# Nanobody replacements at the surface of a Streptomyces DUF5655 protein

The target was a DUF5655 domain-containing protein from Streptomyces.

Target sequence: MPSVTGQPTAIKRAHRGGAGLPSTRKRDGAMTELVEAVDEVLLGIGDGVTRVQRKQYVAYQRLRNFACVCPPQHTKLLVYLKADPKEVDLVPGFTRDVTGLGHHGTGDLEVQLRTERDLDRARDVFRASYAAA

Starting nanobody, numbered sequentially along the chain: QVQLQESGGGLVQPGGSLRLSCAASGLTYFFYDMSWYRQAPGKERELVATTDDVDGETQYADSVKGRFTISRDNAKNTVSLQMNSLKPEDTAVYYCNLKLLYSDGSENYWGQGTQVTVSS

Modelled complex:
């Protein structure tokens, strides 16, 4: 009989529903630092920005969402923008048109960030999304 | 390194009240949930209350509904548990839990625990 490990019965958290075993994959903090850097950029992008925590993403709003930041994956962070993908020069691995695709958050332009350099590259499209809100 | 510090435990008579507090330090990330668990001797650790700052949602174990209230102060990275109308069966070590959320998993952090004893 396996030892009862003190893993509590979760009433809503997926870790317990994910076969009852905790993840052993270690994180080095780079993605959490990137989330913090993105937060700083978006809060400072212009006047009147509010941040709203949602279950599956953080929304950055003027009157409505202009950016939705998802919890990071192991090596990348996804941001969804209100910018029109047809007005963006899409770059594979960086910007993607997700019109009509299911995702958490709102917005038809997906931006993939792996580093702060990617964040620097994304500033103009973040600004465009903010302006269009 | 995330660290959790619980406080507020103690000995109280049936019908009494206690307020537990848990402060998180070393936290530089904002995709996380905080919860209280408890473990009585010889029993498995069980979820008592969790707060999802999203949409103001909270959840409680059936045995504590109406008596316990969880609240969260994100500015201080602190979660509290107000425990009223305490009963002997509430006697346990209470643990603070912080769960960092990623899109492809989570990481759990646990406090050292604080003893709550409800006895005449």
């Amino acid at each position: 009989m396996p030892s009862v490990t003190g893993q509590p019965t979760a009433i809503k958290r997926a870790h317990r529903g994910g076969a009852g075993l905790p993840s052993t994959r270690k994180r080095d903090g780079a993605m959490t630092e990137l989330v913090e850097a993105v937060d700083e950029v978006l809060l400072g992008i212009g006047d009147g920005v509010t941040r709203v925590q949602r279950k599956q993403y953080v929304a950055y709003q003027r009157l409505r969402n202009f950016a939705c930041v998802c919890p990071p994956q192991h090596t990348k962070l996804l941001v969804y923008l209100k910018a029109d993908p047809k007005e963006v020069d899409l770059v594979p691995g960086f910007t993607r048109d997700v019109t009509g695709l299911g995702h958490h958050g709102t917005g038809d332009l997906e931006v993939q960030l792996r580093t702060e350099r990617d964040l620097d590259r994304a500033r103009d499209v973040f600004r465009a999304s903010y302006a269009a809100a | 390194q995330v660290q959790l510090q619980e406080s507020g435990g103690g000995l109280v008579q049936p019908g009494g009240s206690l307020r537990l507090s848990c402060a998180a330090s070393g936290l530089t990330y904002f995709f996380y949930d905080m919860s209280w668990y408890r473990q009585a001797p010889g029993k498995e650790r069980e979820l008592v209350a969790t707060t999802d700052d999203v949409d103001g949602e909270t959840q409680y174990a059936d045995s504590v509904k109406g008596r316990f209230t969880i609240s969260r102060d994100n500015a201080k990275n602190t979660v509290s548990l107000q425990m009223n109308s305490l009963k002997p069966e509430d006697t346990a070590v209470y643990y603070c839990n912080l769960k960092l959320l990623y899109s492809d998993g989570s990481e759990n952090y646990w406090g050292q625990g604080t003893q709550v004893t409800v006895s005449s």

All structures and binding effects described here were predicted by computation, and none was measured in a laboratory.

## The loops facing target Arg13, Arg27 and Pro72

Trial 1 combined D33G in CDR1 with G105K in CDR3, and the variant ranked worse than the starting design. Binder Asp33 had formed a salt bridge with target Arg13, and Gly105 had grazed target Arg27. The variant could not be placed reliably, but removing an acid and adding a base plausibly suited this arginine-rich surface poorly. The starting design remained the current lead.

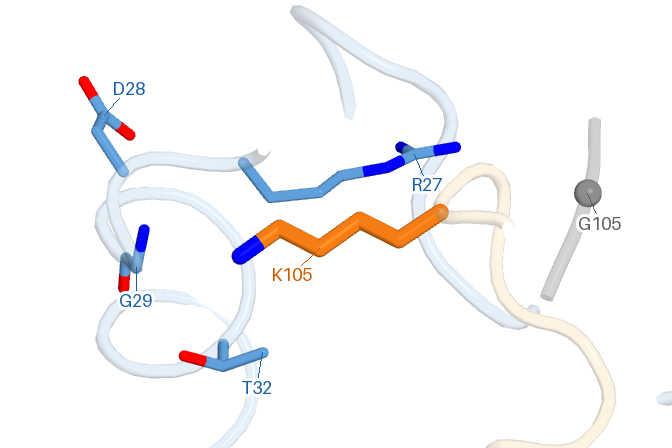
G105K overlaid on the earlier pose near target Arg27 and Thr32, with the old side chain gray, the new one orange and target residues blue. Dashes in these pictures mark polar contacts in a single prediction; the text counts only contacts that most of the models share.

Trial 2 made D53N in CDR2 and K99R in CDR3, and computed binding went up sharply. Binder Asn53 lightly touched target Arg13 and Gln53, where aspartate had lacked a steady partner. Binder Lys99 had brushed target His15, whereas Arg99 lay near the like-charged target Arg16, which hardly explained a gain. However, the pose shifted: binder Gln59 gained a hydrogen bond to target His15, Leu101 packed against target Ile11, and Glu107 against target Arg27. These contacts may have been responsible, and both replacements entered the current lead.

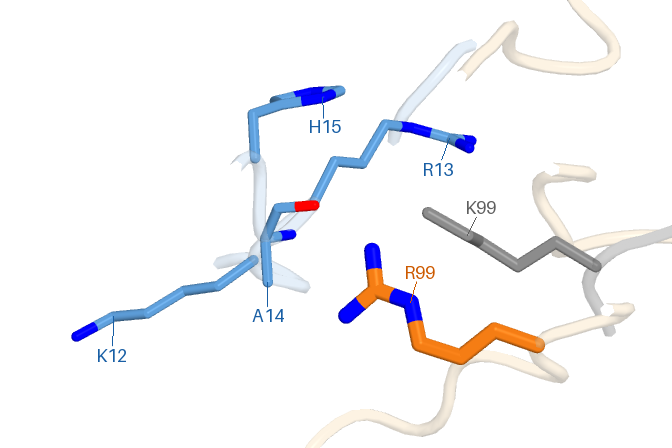
K99R with target Lys12, Arg13, Ala14 and His15.

In trial 3, the CDR3 pair Y102F and S103L was favored by the calculation. Binder Phe102 kept the tyrosine's contacts with target Arg27, Thr32 and Pro72, so the hydroxyl seemed dispensable. Leu103 retained serine's backbone hydrogen bond to target Pro72 and added packing along target Thr9 to Ile11 and Pro71 to Gln73. Covering this largely nonpolar patch was a likely benefit, though neither replacement was tested alone. Both were carried forward.

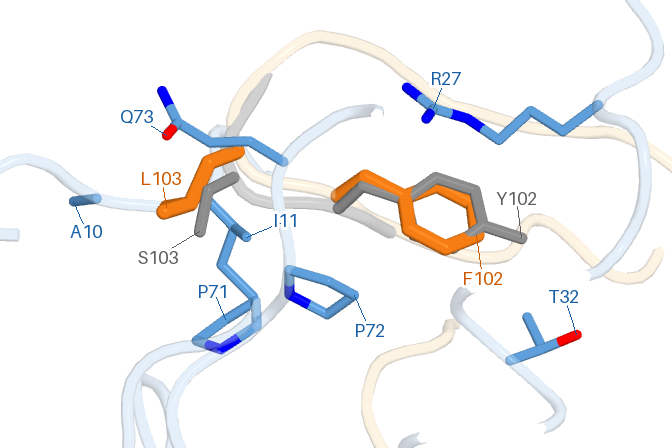
S103L and Y102F among target Ala10, Ile11, Arg27, Thr32 and Pro72.

Trial 4 introduced L101Y and S106F in CDR3 and ranked far worse than the current lead. The nanobody adopted a different pose. Binder Leu101 had rested on target Ile11 and Arg13, but Tyr101 lay against target Pro72 to His74. Phe106 packed on target Lys26 and Arg27, where serine had only skimmed Arg25. The two rings may have been too bulky for the earlier arrangement.

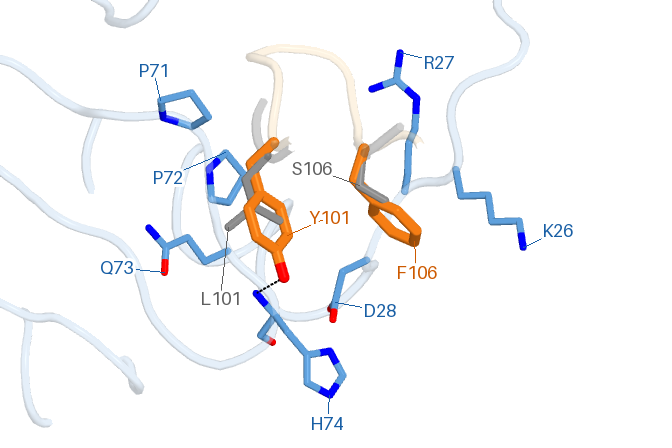
L101Y and S106F near target Lys26, Arg27, Pro72 and His74, with the old binder overlaid on the new pose.

## The CDR1 aromatics and the flanks of CDR3

Trial 5 paired F30D in CDR1 with L101Y, and computed binding fell steeply. No dependable pose emerged. Binder Phe30 had packed against target Val35, Asp39, Arg51 and Val58, so aspartate would have given up nonpolar contact and brought a negative charge near Asp39. Tyr101 had already appeared in a poor variant, however, and could have contributed.

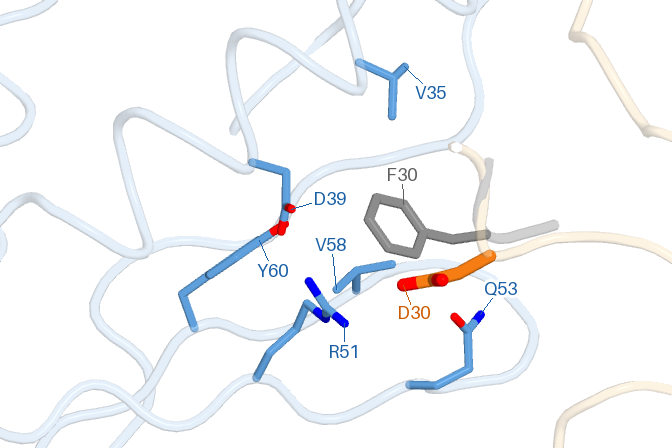
F30D overlaid on the earlier pose beside target Val35, Asp39, Arg51 and Val58.

The calculation strongly disfavored Y29M with F31M, both in CDR1, in trial 6. Binder Tyr29 had lain on target Thr32, Val35 and Pro72, and Phe31 on target Ile11, Tyr57, Val58, Cys70 and Pro71. With methionines the binding geometry was uncertain. Flexible hydrophobic chains apparently could not stand in for both flat, rigid rings.

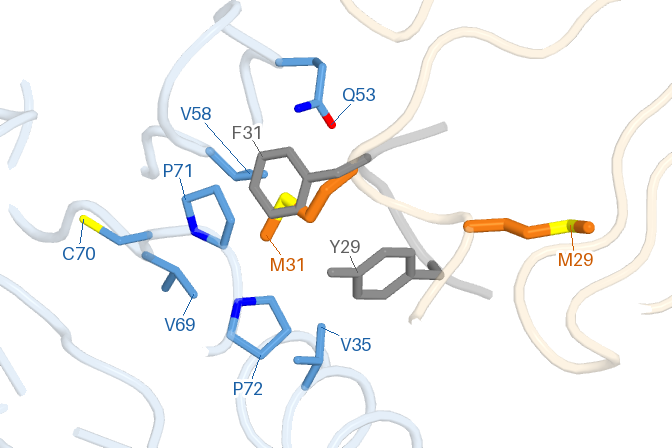
F31M and Y29M near target Val35, Val58, Cys70, Pro71 and Pro72.

Trial 7 tested N97S and D104Y in CDR3, and the result ranked much worse, with no trustworthy pose. Binder Asn97 had only brushed target Pro22. Asp104 had done more, forming a salt bridge with target Arg27 and a hydrogen bond to the backbone of target His74. Losing that carboxylate was the likelier cause.

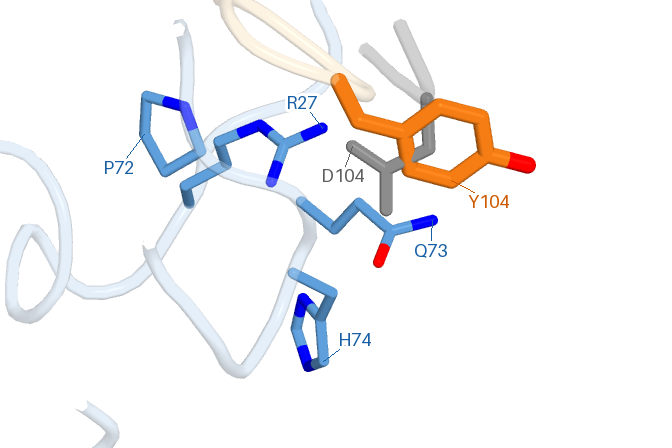
D104Y overlaid on the earlier pose by target Arg27, Gln73 and His74.

With Q59T in CDR2 and S106E in CDR3, trial 8 raised computed binding. Binder Gln59 had by then only a faint contact with target His15, and threonine had no steady one. Glu106 lightly touched target Pro22, Ser23, Arg25 and Arg27, where serine had reached only Arg25. An acid may have suited these basic surroundings, but no salt bridge appeared and the contacts left the gain largely unexplained. Both replacements joined the current lead.

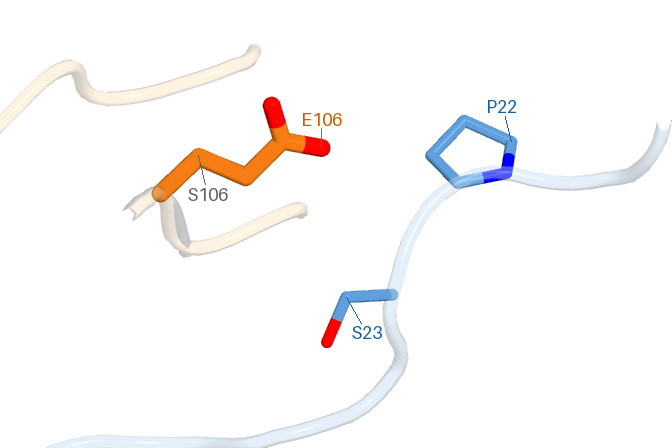
S106E beside target Pro22 and Ser23.

## The Arg13 loop and the Gln53 to Lys55 stretch of the target

Trial 9 made D33E and S35I in CDR1 and was heavily disfavored by the calculation. Binder Asp33 had by this stage barely reached target Arg13. The longer Glu33 packed on it, hydrogen-bonded to the backbone of target Ala14 and formed a salt bridge with target Arg16. Meanwhile, binder Phe31 traded target Cys70 for Gln53 and Gln56, and binder Val54 lost target Gln53 and Arg54. Position 35 had no steady target contact with either side chain, so isoleucine may have acted within the nanobody. The new polar contacts did not make up for whatever was lost.

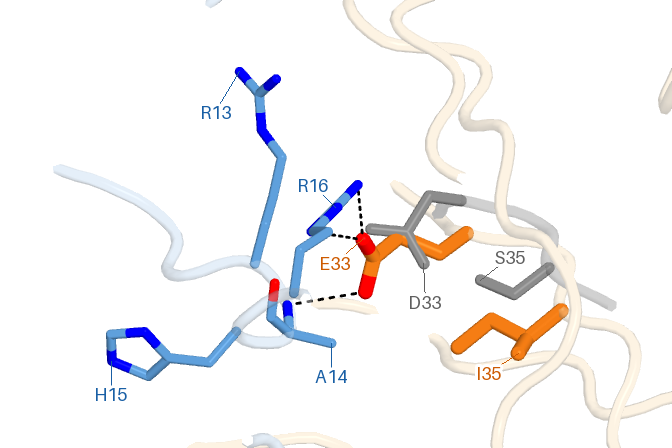
D33E and S35I with target Arg13, Ala14, His15 and Arg16.

Computed binding dropped far below the current lead in trial 10, which combined V54L in CDR2 with F102D in CDR3. The pose was unresolved. Binder Val54 had fitted against target Gln53 to Lys55, where leucine might have been too long. Asp102 removed the ring that lay on target Arg27, Thr32 and Pro72, and a possible attraction to that arginine did not rescue the pair.

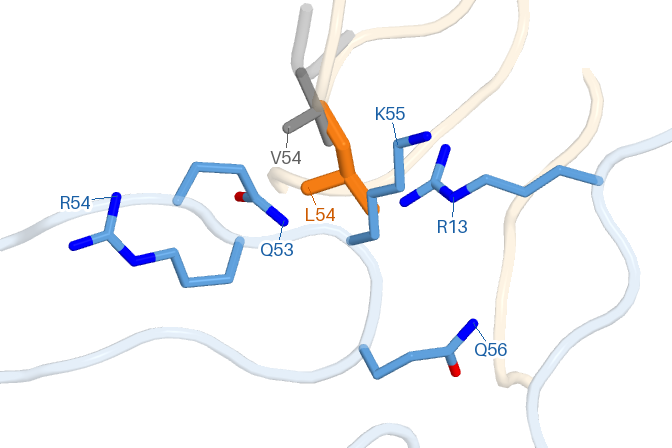
V54L overlaid on the earlier pose at target Gln53, Arg54 and Lys55.

Trial 11, S35P in CDR1 with E106L in CDR3, ranked far worse. Binder Pro35, like serine, had no steady target partner, and Leu106 merely grazed target Arg13 and Arg25. The pose shifted, taking binder Phe30 and Val54 out of their contacts with target Gln53 and Phe31 away from target Ile11. Proline may have distorted the strand supporting CDR1, while leucine removed an acid from a basic neighborhood.

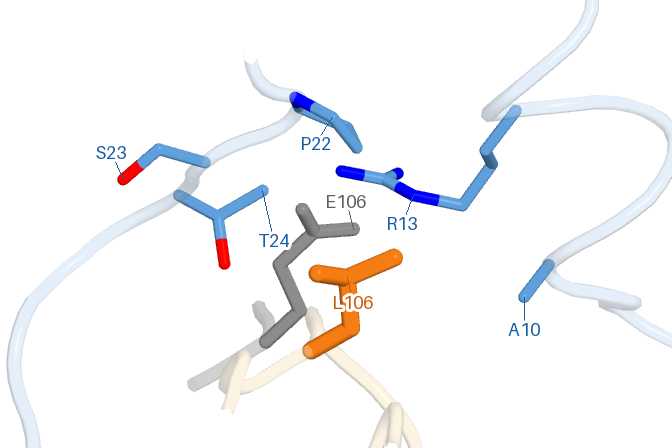
E106L near target Arg13, Pro22 and Ser23.

## The patch around target Ile11, Pro71 and Pro72

In trial 12, D33Y and F102T sent computed binding sharply down, leaving no credible pose. Tyrosine put a bulky, neutral ring in place of the binder's acid near target Arg13. Threonine was probably too small to cover target Arg27, Thr32 and Pro72 as binder Phe102 had.

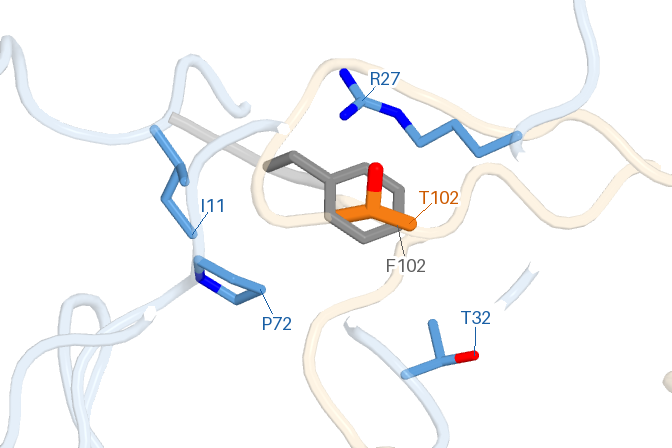
F102T overlaid on the earlier pose near target Arg27, Thr32 and Pro72.

Trial 13 brought together Y32L in CDR1 and L101F in CDR3, which the calculation strongly disfavored. Binder Leu32 kept the backbone hydrogen bond to target Arg13, but Phe101 packed on target Lys12 and Arg13 instead of Ile11 and Arg13. The shifted pose lost binder Thr28's hydrogen bond to target Glu36 and binder Glu57's salt bridge to target Lys55. Every variant with a ring at 101 had fared badly, suggesting a size limit, although each also carried another replacement.

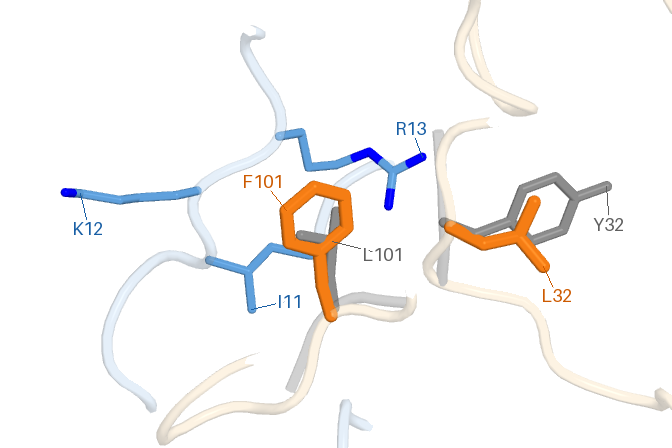
L101F and Y32L by target Ile11, Lys12 and Arg13.

F102D and L103S, in trial 14, ranked much worse and gave no reliable placement. Together they removed the binder's two hydrophobic side chains on target Pro72. Serine at 103 had supported a pose in the starting design, while aspartate at 102 had now twice accompanied the loss of one, pointing toward the missing ring.

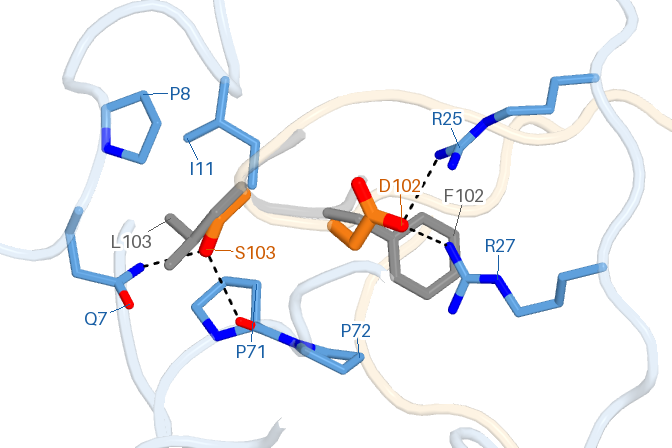
L103S and F102D with target Pro8, Arg27, Pro71 and Pro72.

Trial 15 combined F31Y in CDR1 with N53L in CDR2, and computed binding went down a long way. Binder Tyr31 hydrogen-bonded to the backbone of target Val58 and Val69 but no longer packed on Cys70. Leu53 could not form the hydrogen bond that binder Asn53 was by then making to target Arg13. Binder Asp52 gained a salt bridge to that arginine, yet Glu57 lost its bridge to target Lys55 and Leu103 its packing on target Pro72. These scattered losses may have outweighed the new bonds.

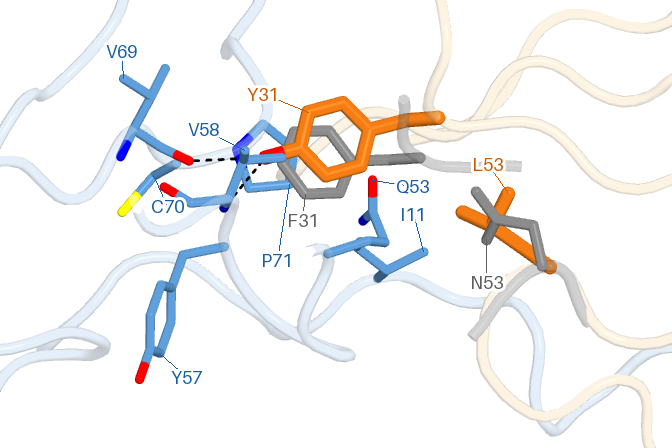
F31Y and N53L among target Ile11, Gln53, Val58, Val69 and Cys70.

Trial 16 placed L103Y and N108V in CDR3 and was strongly disfavored by the calculation. Binder Tyr103 kept leucine's contacts, added target Ile11 and Cys70, and hydrogen-bonded to target Gln7. Val108 still packed on target Pro22 but lacked asparagine's hydrogen bonds involving target Ser23 and Lys26, and binder Asp104 lost its packing on target Gln73. Either those losses or crowding by the tyrosine could have explained the drop.

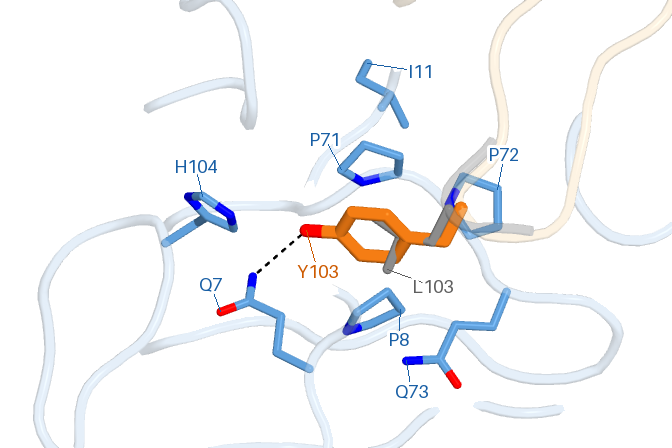
L103Y near target Gln7, Pro8, Ile11, Pro71 and Pro72.

## The assembled interface

The best design was that of trial 8, carrying D53N, Q59T, K99R, Y102F, S103L and S106E. It ranked far better than the start, and its interface was predicted with confidence.

Final sequence: QVQLQESGGGLVQPGGSLRLSCAASGLTYFFYDMSWYRQAPGKERELVATTDNVDGETTYADSVKGRFTISRDNAKNTVSLQMNSLKPEDTAVYYCNLRLLFLDGEENYWGQGTQVTVSS

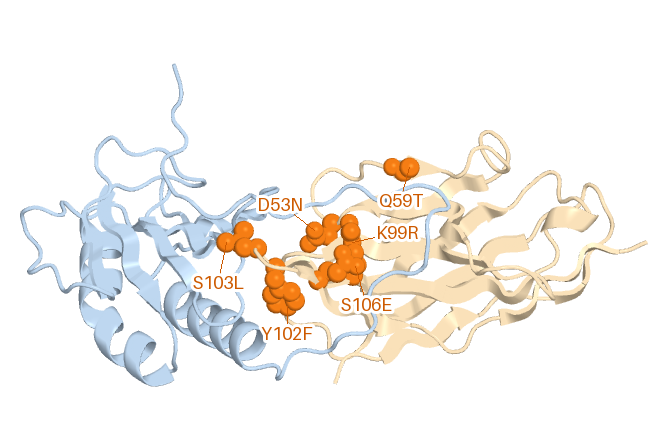
The final complex, with the target pale blue, the binder pale orange and side chains that differ from the start shown as orange spheres.

Because replacements came in pairs, the preferences at individual positions remained inferences. The predictions favored a hydrophobic center, with binder Tyr29, Phe30 and Phe31 on the target surface formed by Val35, Val58 and Pro71 to Pro72. They also favored an aromatic ring at binder position 102, flanked by leucines at 101 and 103 that reached target Ile11 and the two prolines.

Around that center, the preferred designs met the target's basic residues with acids: binder Asp104 at Arg27, Asp55 and Glu57 at Lys55, and, more tentatively, Glu106 near Arg25. Binder Asn53 and Asn108 supplied hydrogen bonds, and the compact Val54 fitted against target Gln53 to Lys55.

The predictions argued against stripping rings from binder positions 29 to 31 or 102, introducing a ring at 101, replacing Asp33, Ser35 or Asp104, and putting hydrophobic side chains at 53, 106 or 108. Extra contacts at one position were a poor bargain when established ones disappeared elsewhere.